# Side-chain replacements in a minibinder against a thioesterase domain-containing protein

The target is a thioesterase domain-containing protein from Pseudomonadota.

Target sequence: MTGEGIIEGETGAQRLMGYVLDVGQGDGRARCHLTVGPGHTNRHGMLHGGIVATLLDNAMGATGSLSRDPGGRHPFLTISLNTQYLGPAREGEALMAVGRITGGGRKIMFIEGELRATADNRLVATATGVFKPLPQPKTEGAA

Starting binder: SPREEFRRLLQRFADGDDDEDLEELFERVWRAYERLRREAPEEAREEARLFAQLRDAYRALARER

In silico complex, binder last:
């Protein structure tokens, strides 16, 4: 239904993990969605902490990108990511990470993120991070 | 206000203009944050995460020099 601003299957990591990035909500915040599958869990059926960090990092970095490019395509480098793990997530749960810029300037951006289960809005994890925009060619993707 | 000064100096640090001394700006932001802690401790608590992110940024950028 919503194809505009939806990014999926763009990178090998995205295809492997199956997360979907949404930069199209118009509020300057990017969202990263994942429904927890068997490939995301540890031996106890709980979402692996590394994947939690991946969801937050993608939502936060894309939020930074939206501040520079309405399409969310400005490349950003993660300099620091600090994640707080607040509760487990199990196979079958739909999750959404959302980024929010808390400060920054032309060369450094400070961004926070929250990862929630969408069914009950339960907070699974939070993160703070430092991100750096990278140079981008003016006409990216031109043939 | 001390909060406005903290935010203004943090912005200058994050702008990273080539003619700015990164270490000097970090020290000024640090002093502004310490002043905020003394004069308006509730506001300082609200800024604590942002100040921690600034410290992470400085450590990373200092290594690149």
């Amino acid at each position: 239904m919503t194809g505009e601003g939806i990014i999926e299957g763009e990178t090998g990591a995205q295809r492997l993990m199956g997360y979907v990035l949404d930069v199209g909500q118009g509020d300057g915040r990017a969202r990263c969605h994942l429904t927890v599958g068997p490939g995301h869990t540890n031996r106890h059926g709980m979402l692996h902490g590394g994947i939690v960090a991946t969801l937050l990092d993608n939502a936060m970095g894309a939020t930074g990108s939206l501040s520079r490019d309405p399409g969310g395509r400005h490349p950003f480098l993660t300099i620091s990511l600090n994640t707080q793990y607040l509760g487990p997530a199990r196979e079958g749960e739909a999750l959404m990470a959302v980024g929010r810029i808390t400060g920054g300037g032309r060369k450094i951006m400070f961004i926070e993120g929250e990862l929630r289960a969408t069914a009950d809005n339960r907070l699974v994890a939070t993160a703070t991070g430092v991100f750096k925009p990278l140079p981008q060619p003016k006409t990216e993707g031109a043939a | 206000s001390p909060r406005e000064e903290f935010r203004r100096l943090l912005q200058r640090f994050a702008d990273g203009d080539d003619d700015e001394d990164l270490e000097e700006l970090f020290e000024r932001v640090w002093r502004a944050y310490e002043r905020l802690r003394r004069e308006a401790p509730e506001e300082a608590r609200e800024e604590a995460r942002l100040f921690a992110q600034l410290r992470d940024a400085y450590r990373a950028l200092a290594r690149e020099r």

All structures and binding effects here are computed rather than measured, and the predictions may be mistaken.

## R49Q and Q53F

In binder helix 3, Arg49 forms a salt bridge with target Glu112, close to target Arg100. Binder Gln53 rests against the target's Phe110 and Thr128 and hydrogen-bonds to its backbone at Ile111 and Gly129. With both replaced, predicted binding is greatly reduced. No reliable complex emerges, perhaps because both polar anchors are gone, and the starting design remains the current lead.

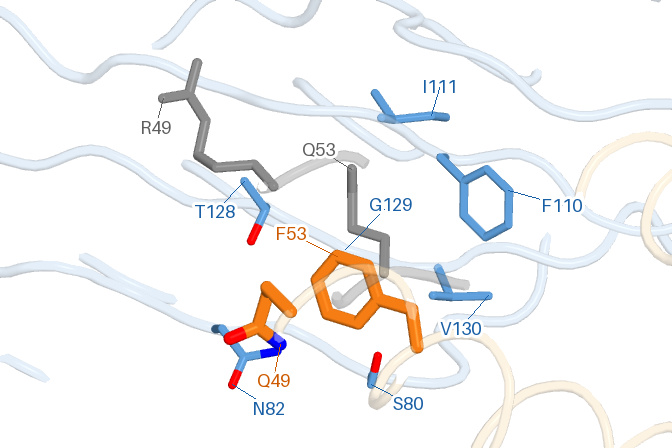
Q53F and R49Q, with old side chains gray, new ones orange, and target residues, including Phe110, Ile111 and Gly129, blue. Each close-up shows one of several predicted models, with close polar atoms joined by dashes; only those that persist from model to model count as bonds in the text.

## R49F and A57L

This variant replaces binder Arg49 together with Ala57, which touches target Phe110 and Val130. Predicted binding is reduced. Binder Phe49 finds no lasting partner, Leu57 meets target Ile108 and Val130, and hydrogen bonds disappear elsewhere. The missing salt bridge or the added bulk could be responsible.

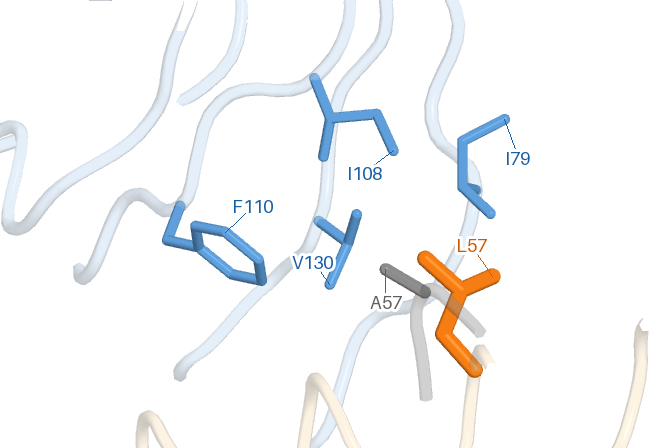
A57L beside target Ile79, Ile108, Phe110 and Val130.

## G16F and Q53F

Phenylalanine replaces both binder Gln53 and Gly16, a loop residue whose backbone hydrogen-bonds to target Lys107. The pair reduces predicted binding. Phe16 keeps that bond and leans on the lysine, while Phe53 covers target Phe110, Ile111, Glu112, Thr128 and Gly129. Broader packing may be a poor substitute for the glutamine's hydrogen bonds.

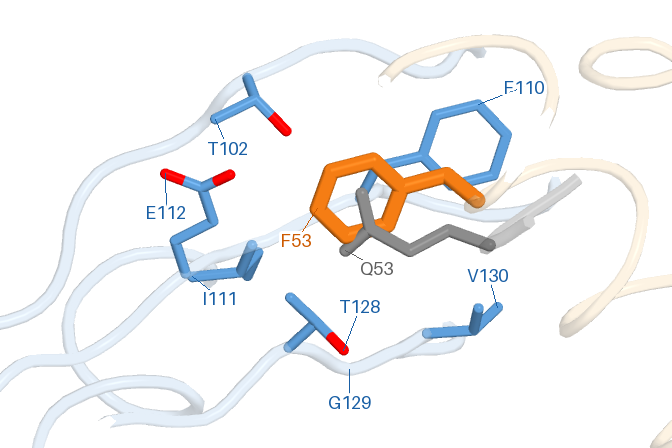
Q53F among target Phe110, Ile111, Glu112, Thr128 and Gly129.

## Q53Y

Only binder Gln53 changes, trading the amide that bonds to the target's strands for a phenol. Predicted binding is sharply reduced, and the binder cannot be placed with confidence. An amide can donate and accept hydrogen bonds in a compact geometry that tyrosine probably cannot reproduce.

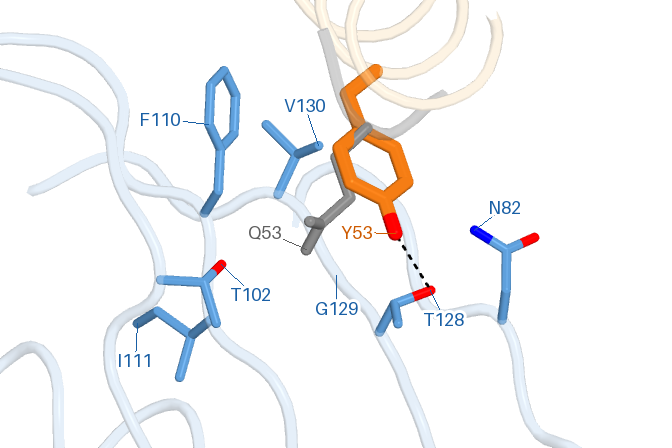
Q53Y near target Phe110, Ile111, Thr128 and Gly129.

## A14I and Q53W

Ala14, in binder helix 1, nestles against target Gly104 and Ile108 and shares backbone hydrogen bonds with target Lys107 and Ile108. Enlarging it along with binder Gln53 greatly reduces predicted binding. No dependable arrangement is found, and crowding at either site is plausible.

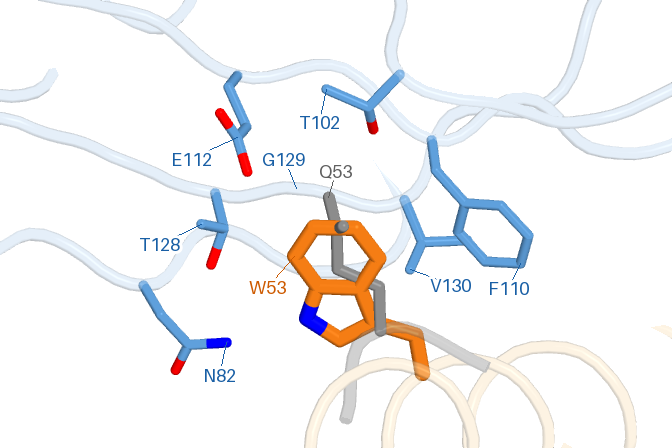
Q53W near target Thr102, Phe110, Glu112 and Thr128.

## A14L and R49A

The binder's closely fitted Ala14 becomes leucine, and Arg49, the partner of target Glu112, becomes alanine. Predicted binding is reduced. Leu14 reaches target Phe110 but loses the backbone bond to target Ile108, and Ala49 makes no lasting contact. Leucine may push the backbones apart, although the lost salt bridge could matter as much.

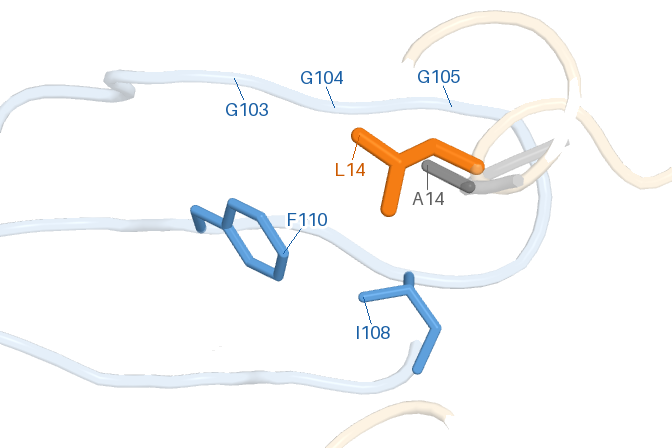
A14L beside target Gly104, Ile108 and Phe110.

## L54A and E64Q

In binder helix 3, Leu54 lies against target Phe110 and Glu64 forms a salt bridge with target Lys132. Predicted binding is improved, and this variant becomes the current lead. Ala54 only grazes the phenylalanine, and Gln64 brushes target Ile79. Binder Asp15 exchanges its salt bridge with target Arg106 for a hydrogen bond from its own backbone. The binder may settle differently, but these contact changes, mostly losses, do not explain the gain.

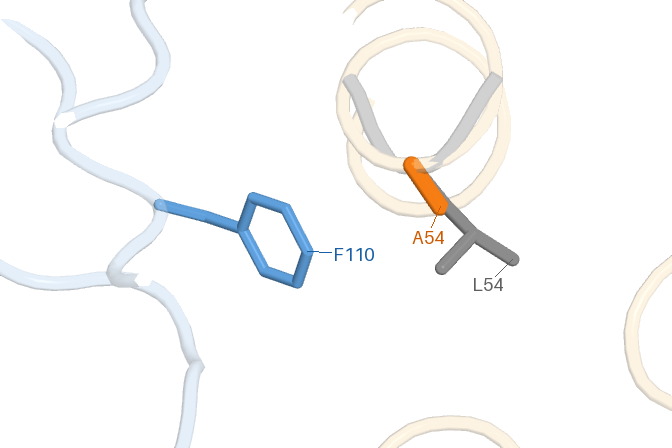
L54A beside target Phe110.

## F13W and L50M

In the current lead, Phe13 of helix 1 touches target Ile108 and Phe110, while Leu50 of helix 3 touches target Thr102 and Phe110. Replacing both reduces predicted binding. Trp13 retains only target Ile108, Met50 retains only target Phe110, and binder Gln53 loses its bond to target Ile111. Shape therefore seems to matter beyond hydrophobicity.

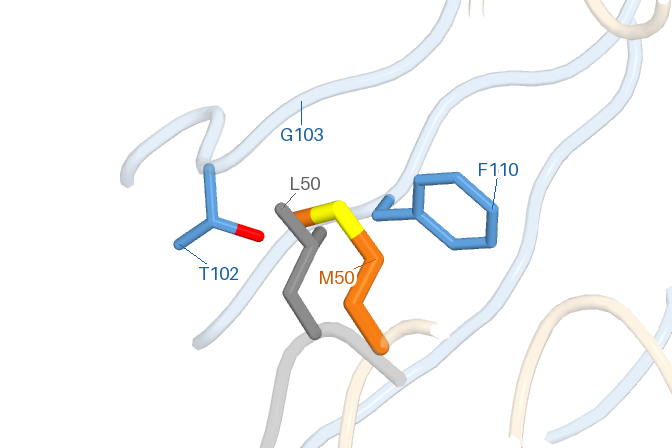
L50M near target Thr102, Gly103 and Phe110.

## G16Y and Q53Y

Tyrosines replace binder Gly16, bonded to target Lys107, and binder Gln53, now bonded to target Thr102 as well as the strand backbone. Predicted binding is reduced. Tyr16 adds packing with target Lys107 and Ile108 and a hydrogen bond to target Lys132, while Tyr53 bonds to target Glu112. These gains apparently fail to repay the loss of the glutamine's bonds.

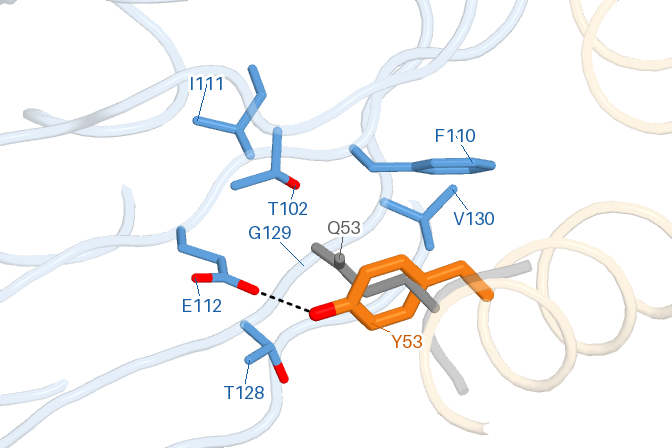
Q53Y among target Phe110, Glu112, Thr128 and Val130.

## L10F

Leu10, in binder helix 1, sits against target Phe110. With phenylalanine in its place, predicted binding is greatly reduced. The model offers no trustworthy complex, possibly because a rigid ring does not fit the space leucine fills.

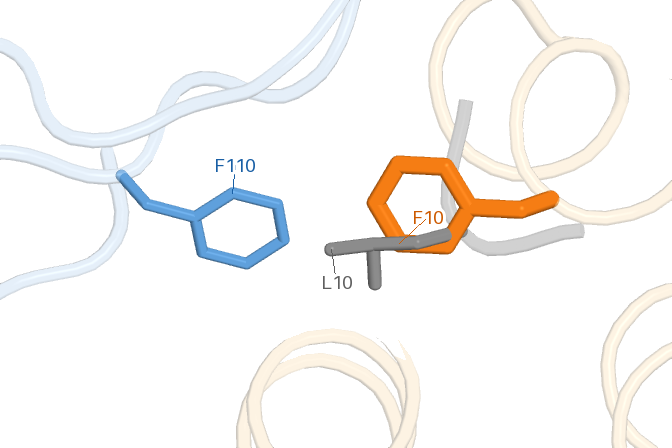
L10F beside target Phe110.

## Q11R

Gln11, also in binder helix 1, hydrogen-bonds to the backbone of target Gly104. Arginine improves predicted binding and joins L54A and E64Q in the current lead. Arg11 gives up the bond and merely skims target Gly104 and Gly105. That bond appears dispensable, but the contacts leave the improvement unexplained.

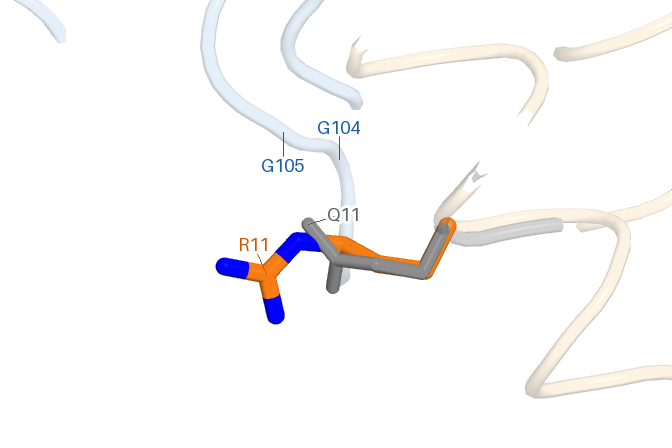
Q11R near target Gly104 and Gly105.

## F13D

Aspartate replaces binder Phe13, which rests on target Ile108. Predicted binding is severely reduced, with no convincing placement of the binder. A short, charged side chain probably forfeits hydrophobic packing and is costly to withdraw from water.

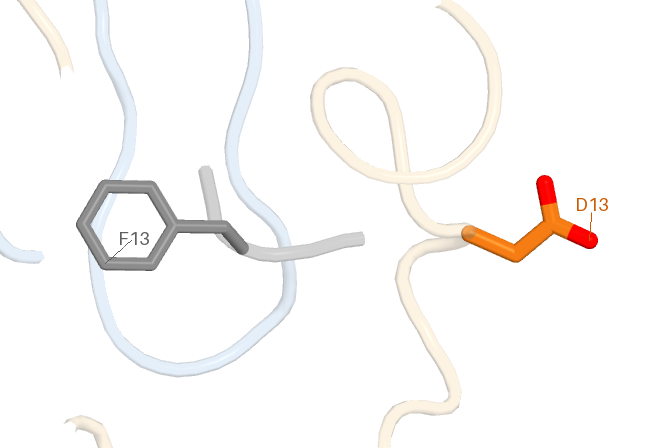
F13D, with the old binder laid onto the new pose and no target residue close enough to draw.

## A14N and D15N

Binder Ala14 pairs with the target loop's backbone, and its neighbor Asp15 packs and hydrogen-bonds with target Arg106. Making both asparagine greatly reduces predicted binding. The bound geometry is uncertain; extra bulk at 14 or lost negative charge beside a basic loop could be the cause.

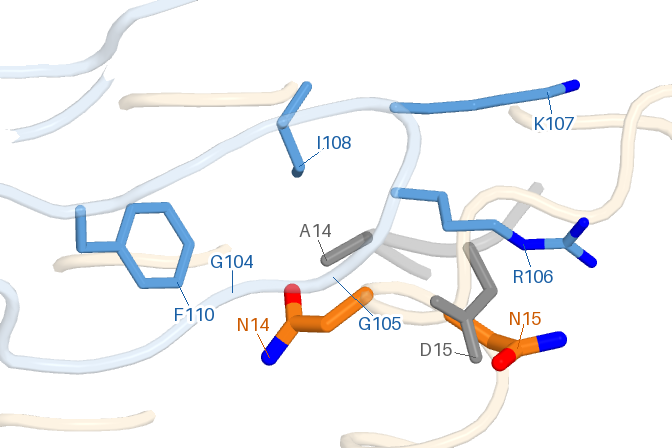
A14N and D15N along target Gly104, Arg106, Lys107 and Ile108.

## A14L and L50Y

This variant enlarges binder Ala14, next to target Gly104 and Ile108, and binder Leu50, next to target Thr102 and Phe110. Predicted binding is sharply reduced. No reliable complex forms in the model, suggesting that one or both sites are overfilled.

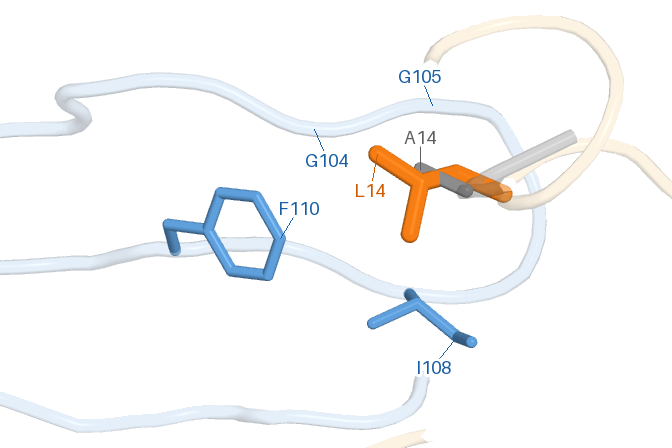
A14L near target Gly104, Gly105, Ile108 and Phe110.

## L50F and Q64I

Binder Leu50 spans target Thr102 and Phe110, whereas binder Gln64 scarcely reaches target Ile79. Their replacement leaves predicted binding greatly reduced. Phe50 keeps only the threonine contact, Ile64 has no stable partner, and binder Gln53 loses its bond to target Ile111. The ring may disturb the nearby glutamine, though its effect is not isolated.

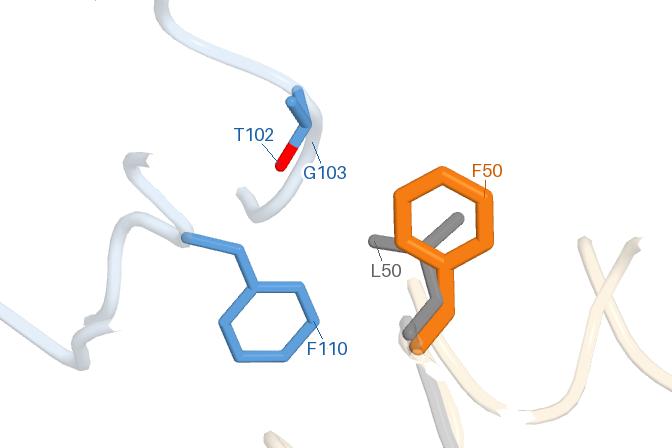
L50F beside target Thr102, Gly103 and Phe110.

## D15E and D18P

Binder Asp15 hydrogen-bonds with target Arg106, and Asp18, in the binder's loop, forms a salt bridge with target Lys107. Predicted binding is reduced when both change. Glu15 trades its hydrogen bonds for a salt bridge to the arginine, binder Asp17 loses its own bridge to that residue, and Pro18 makes no lasting contact. The original spread of acidic groups probably suits this basic loop better.

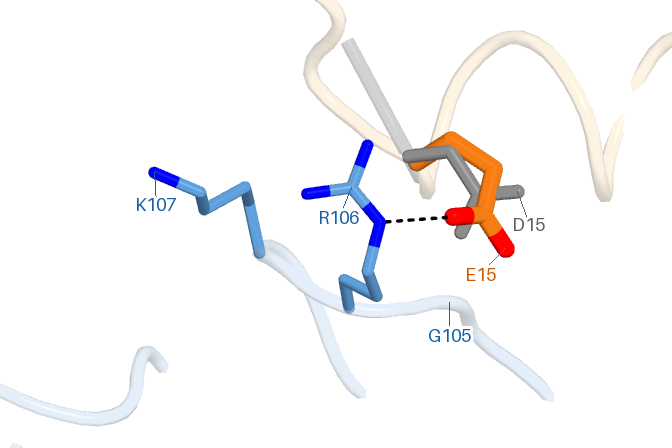
D15E near target Gly105, Arg106 and Lys107.

## R11H and Q53I

Histidine replaces binder Arg11, lightly touching target Gly104 and Gly105, and isoleucine replaces binder Gln53, bonded to the target's strands. Predicted binding is greatly reduced, and no credible docking results. Isoleucine's inability to form side-chain hydrogen bonds is a likely cause, although histidine may contribute.

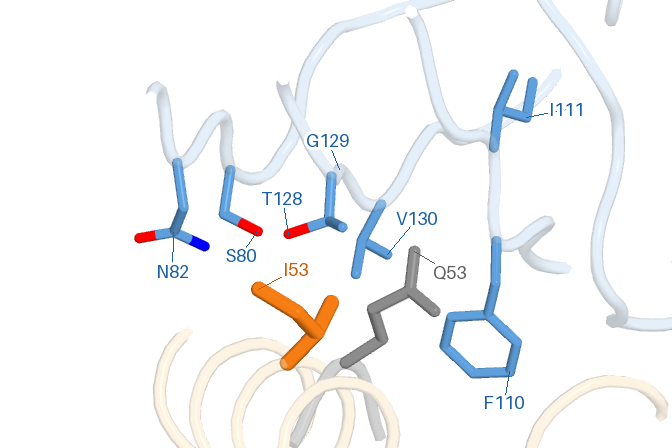
Q53I near target Phe110, Ile111, Thr128 and Gly129.

## F6W and L22F

Neither Phe6 in binder helix 1 nor Leu22 in helix 2 consistently touches the target. Enlarging both improves predicted binding, and the pair is carried into the current lead. Trp6 and Phe22 also stay clear of the target, so direct contacts offer no explanation. Better packing within the binder is one possibility.

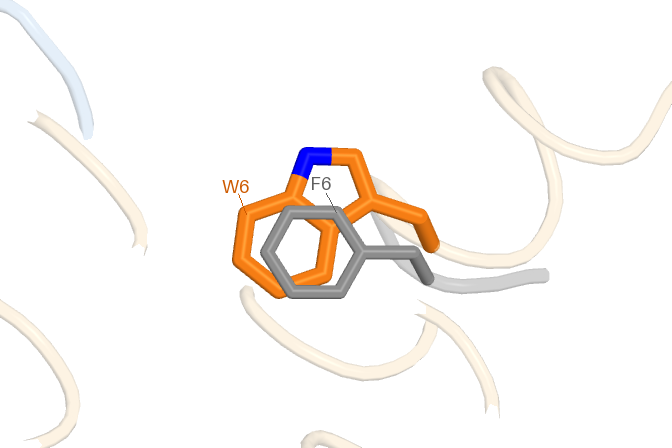
F6W, with no target residue near enough to be shown.

## R11Y and D17S

Binder Arg11 skims the target's glycines, while binder Asp17 forms a salt bridge with target Arg106. For this variant, predicted binding is greatly reduced. Tyr11 lies against target Gly105, and Ser17 only brushes target Arg106 and Lys107. Losing the charge pair may be costly, but the tyrosine's effect cannot be separated from it.

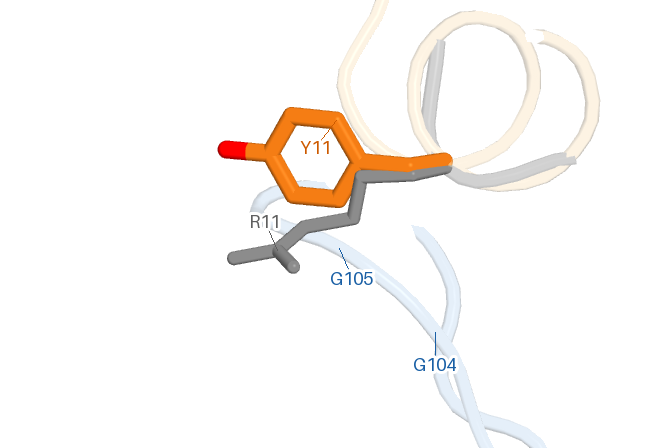
R11Y beside target Gly104 and Gly105.

## The design with F6W, Q11R, L22F, L54A and E64Q

The best design carries these five replacements. Its interface is modelled with confidence, and predicted binding is greatly improved over the start.

Final sequence: SPREEWRRLLRRFADGDDDEDFEELFERVWRAYERLRREAPEEAREEARLFAQARDAYRALARQR

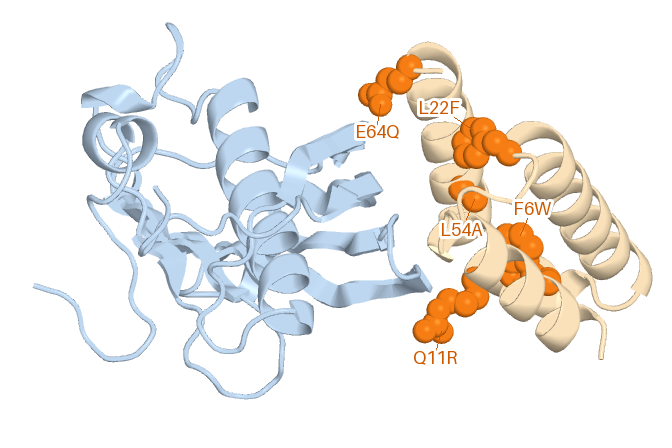
The whole final complex, with the target pale blue, the binder pale orange and side chains that differ from the start as orange spheres.

On the target's strands, the predictions favor glutamine at binder position 53, bonded to the backbone of target Ile111 and Gly129. Around it, binder Leu10 and Leu50 cover target Phe110, binder Phe13 and Leu61 meet target Ile108, and the binder's small Ala57 fits against target Val130. Arginine at binder position 49 supplies a countercharge for target Glu112.

At the target's loop, they favor alanine at binder position 14, where the backbones pair, followed by Asp15, Gly16, Asp17 and Asp18 facing target Arg106 and Lys107. They also favor arginine at binder position 11, Ala54 together with Gln64, and Trp6 together with Phe22, all of which make little or no contact with the target.

The predictions argue against aromatic rings at binder positions 10, 50 and 53, extra bulk at 14, an acid at 13, and removal of the loop's negative charges, although much of this evidence comes from paired replacements. Overall, they favor preserving the close fit and hydrogen bonds at positions 14 and 53 over adding contacts with larger side chains.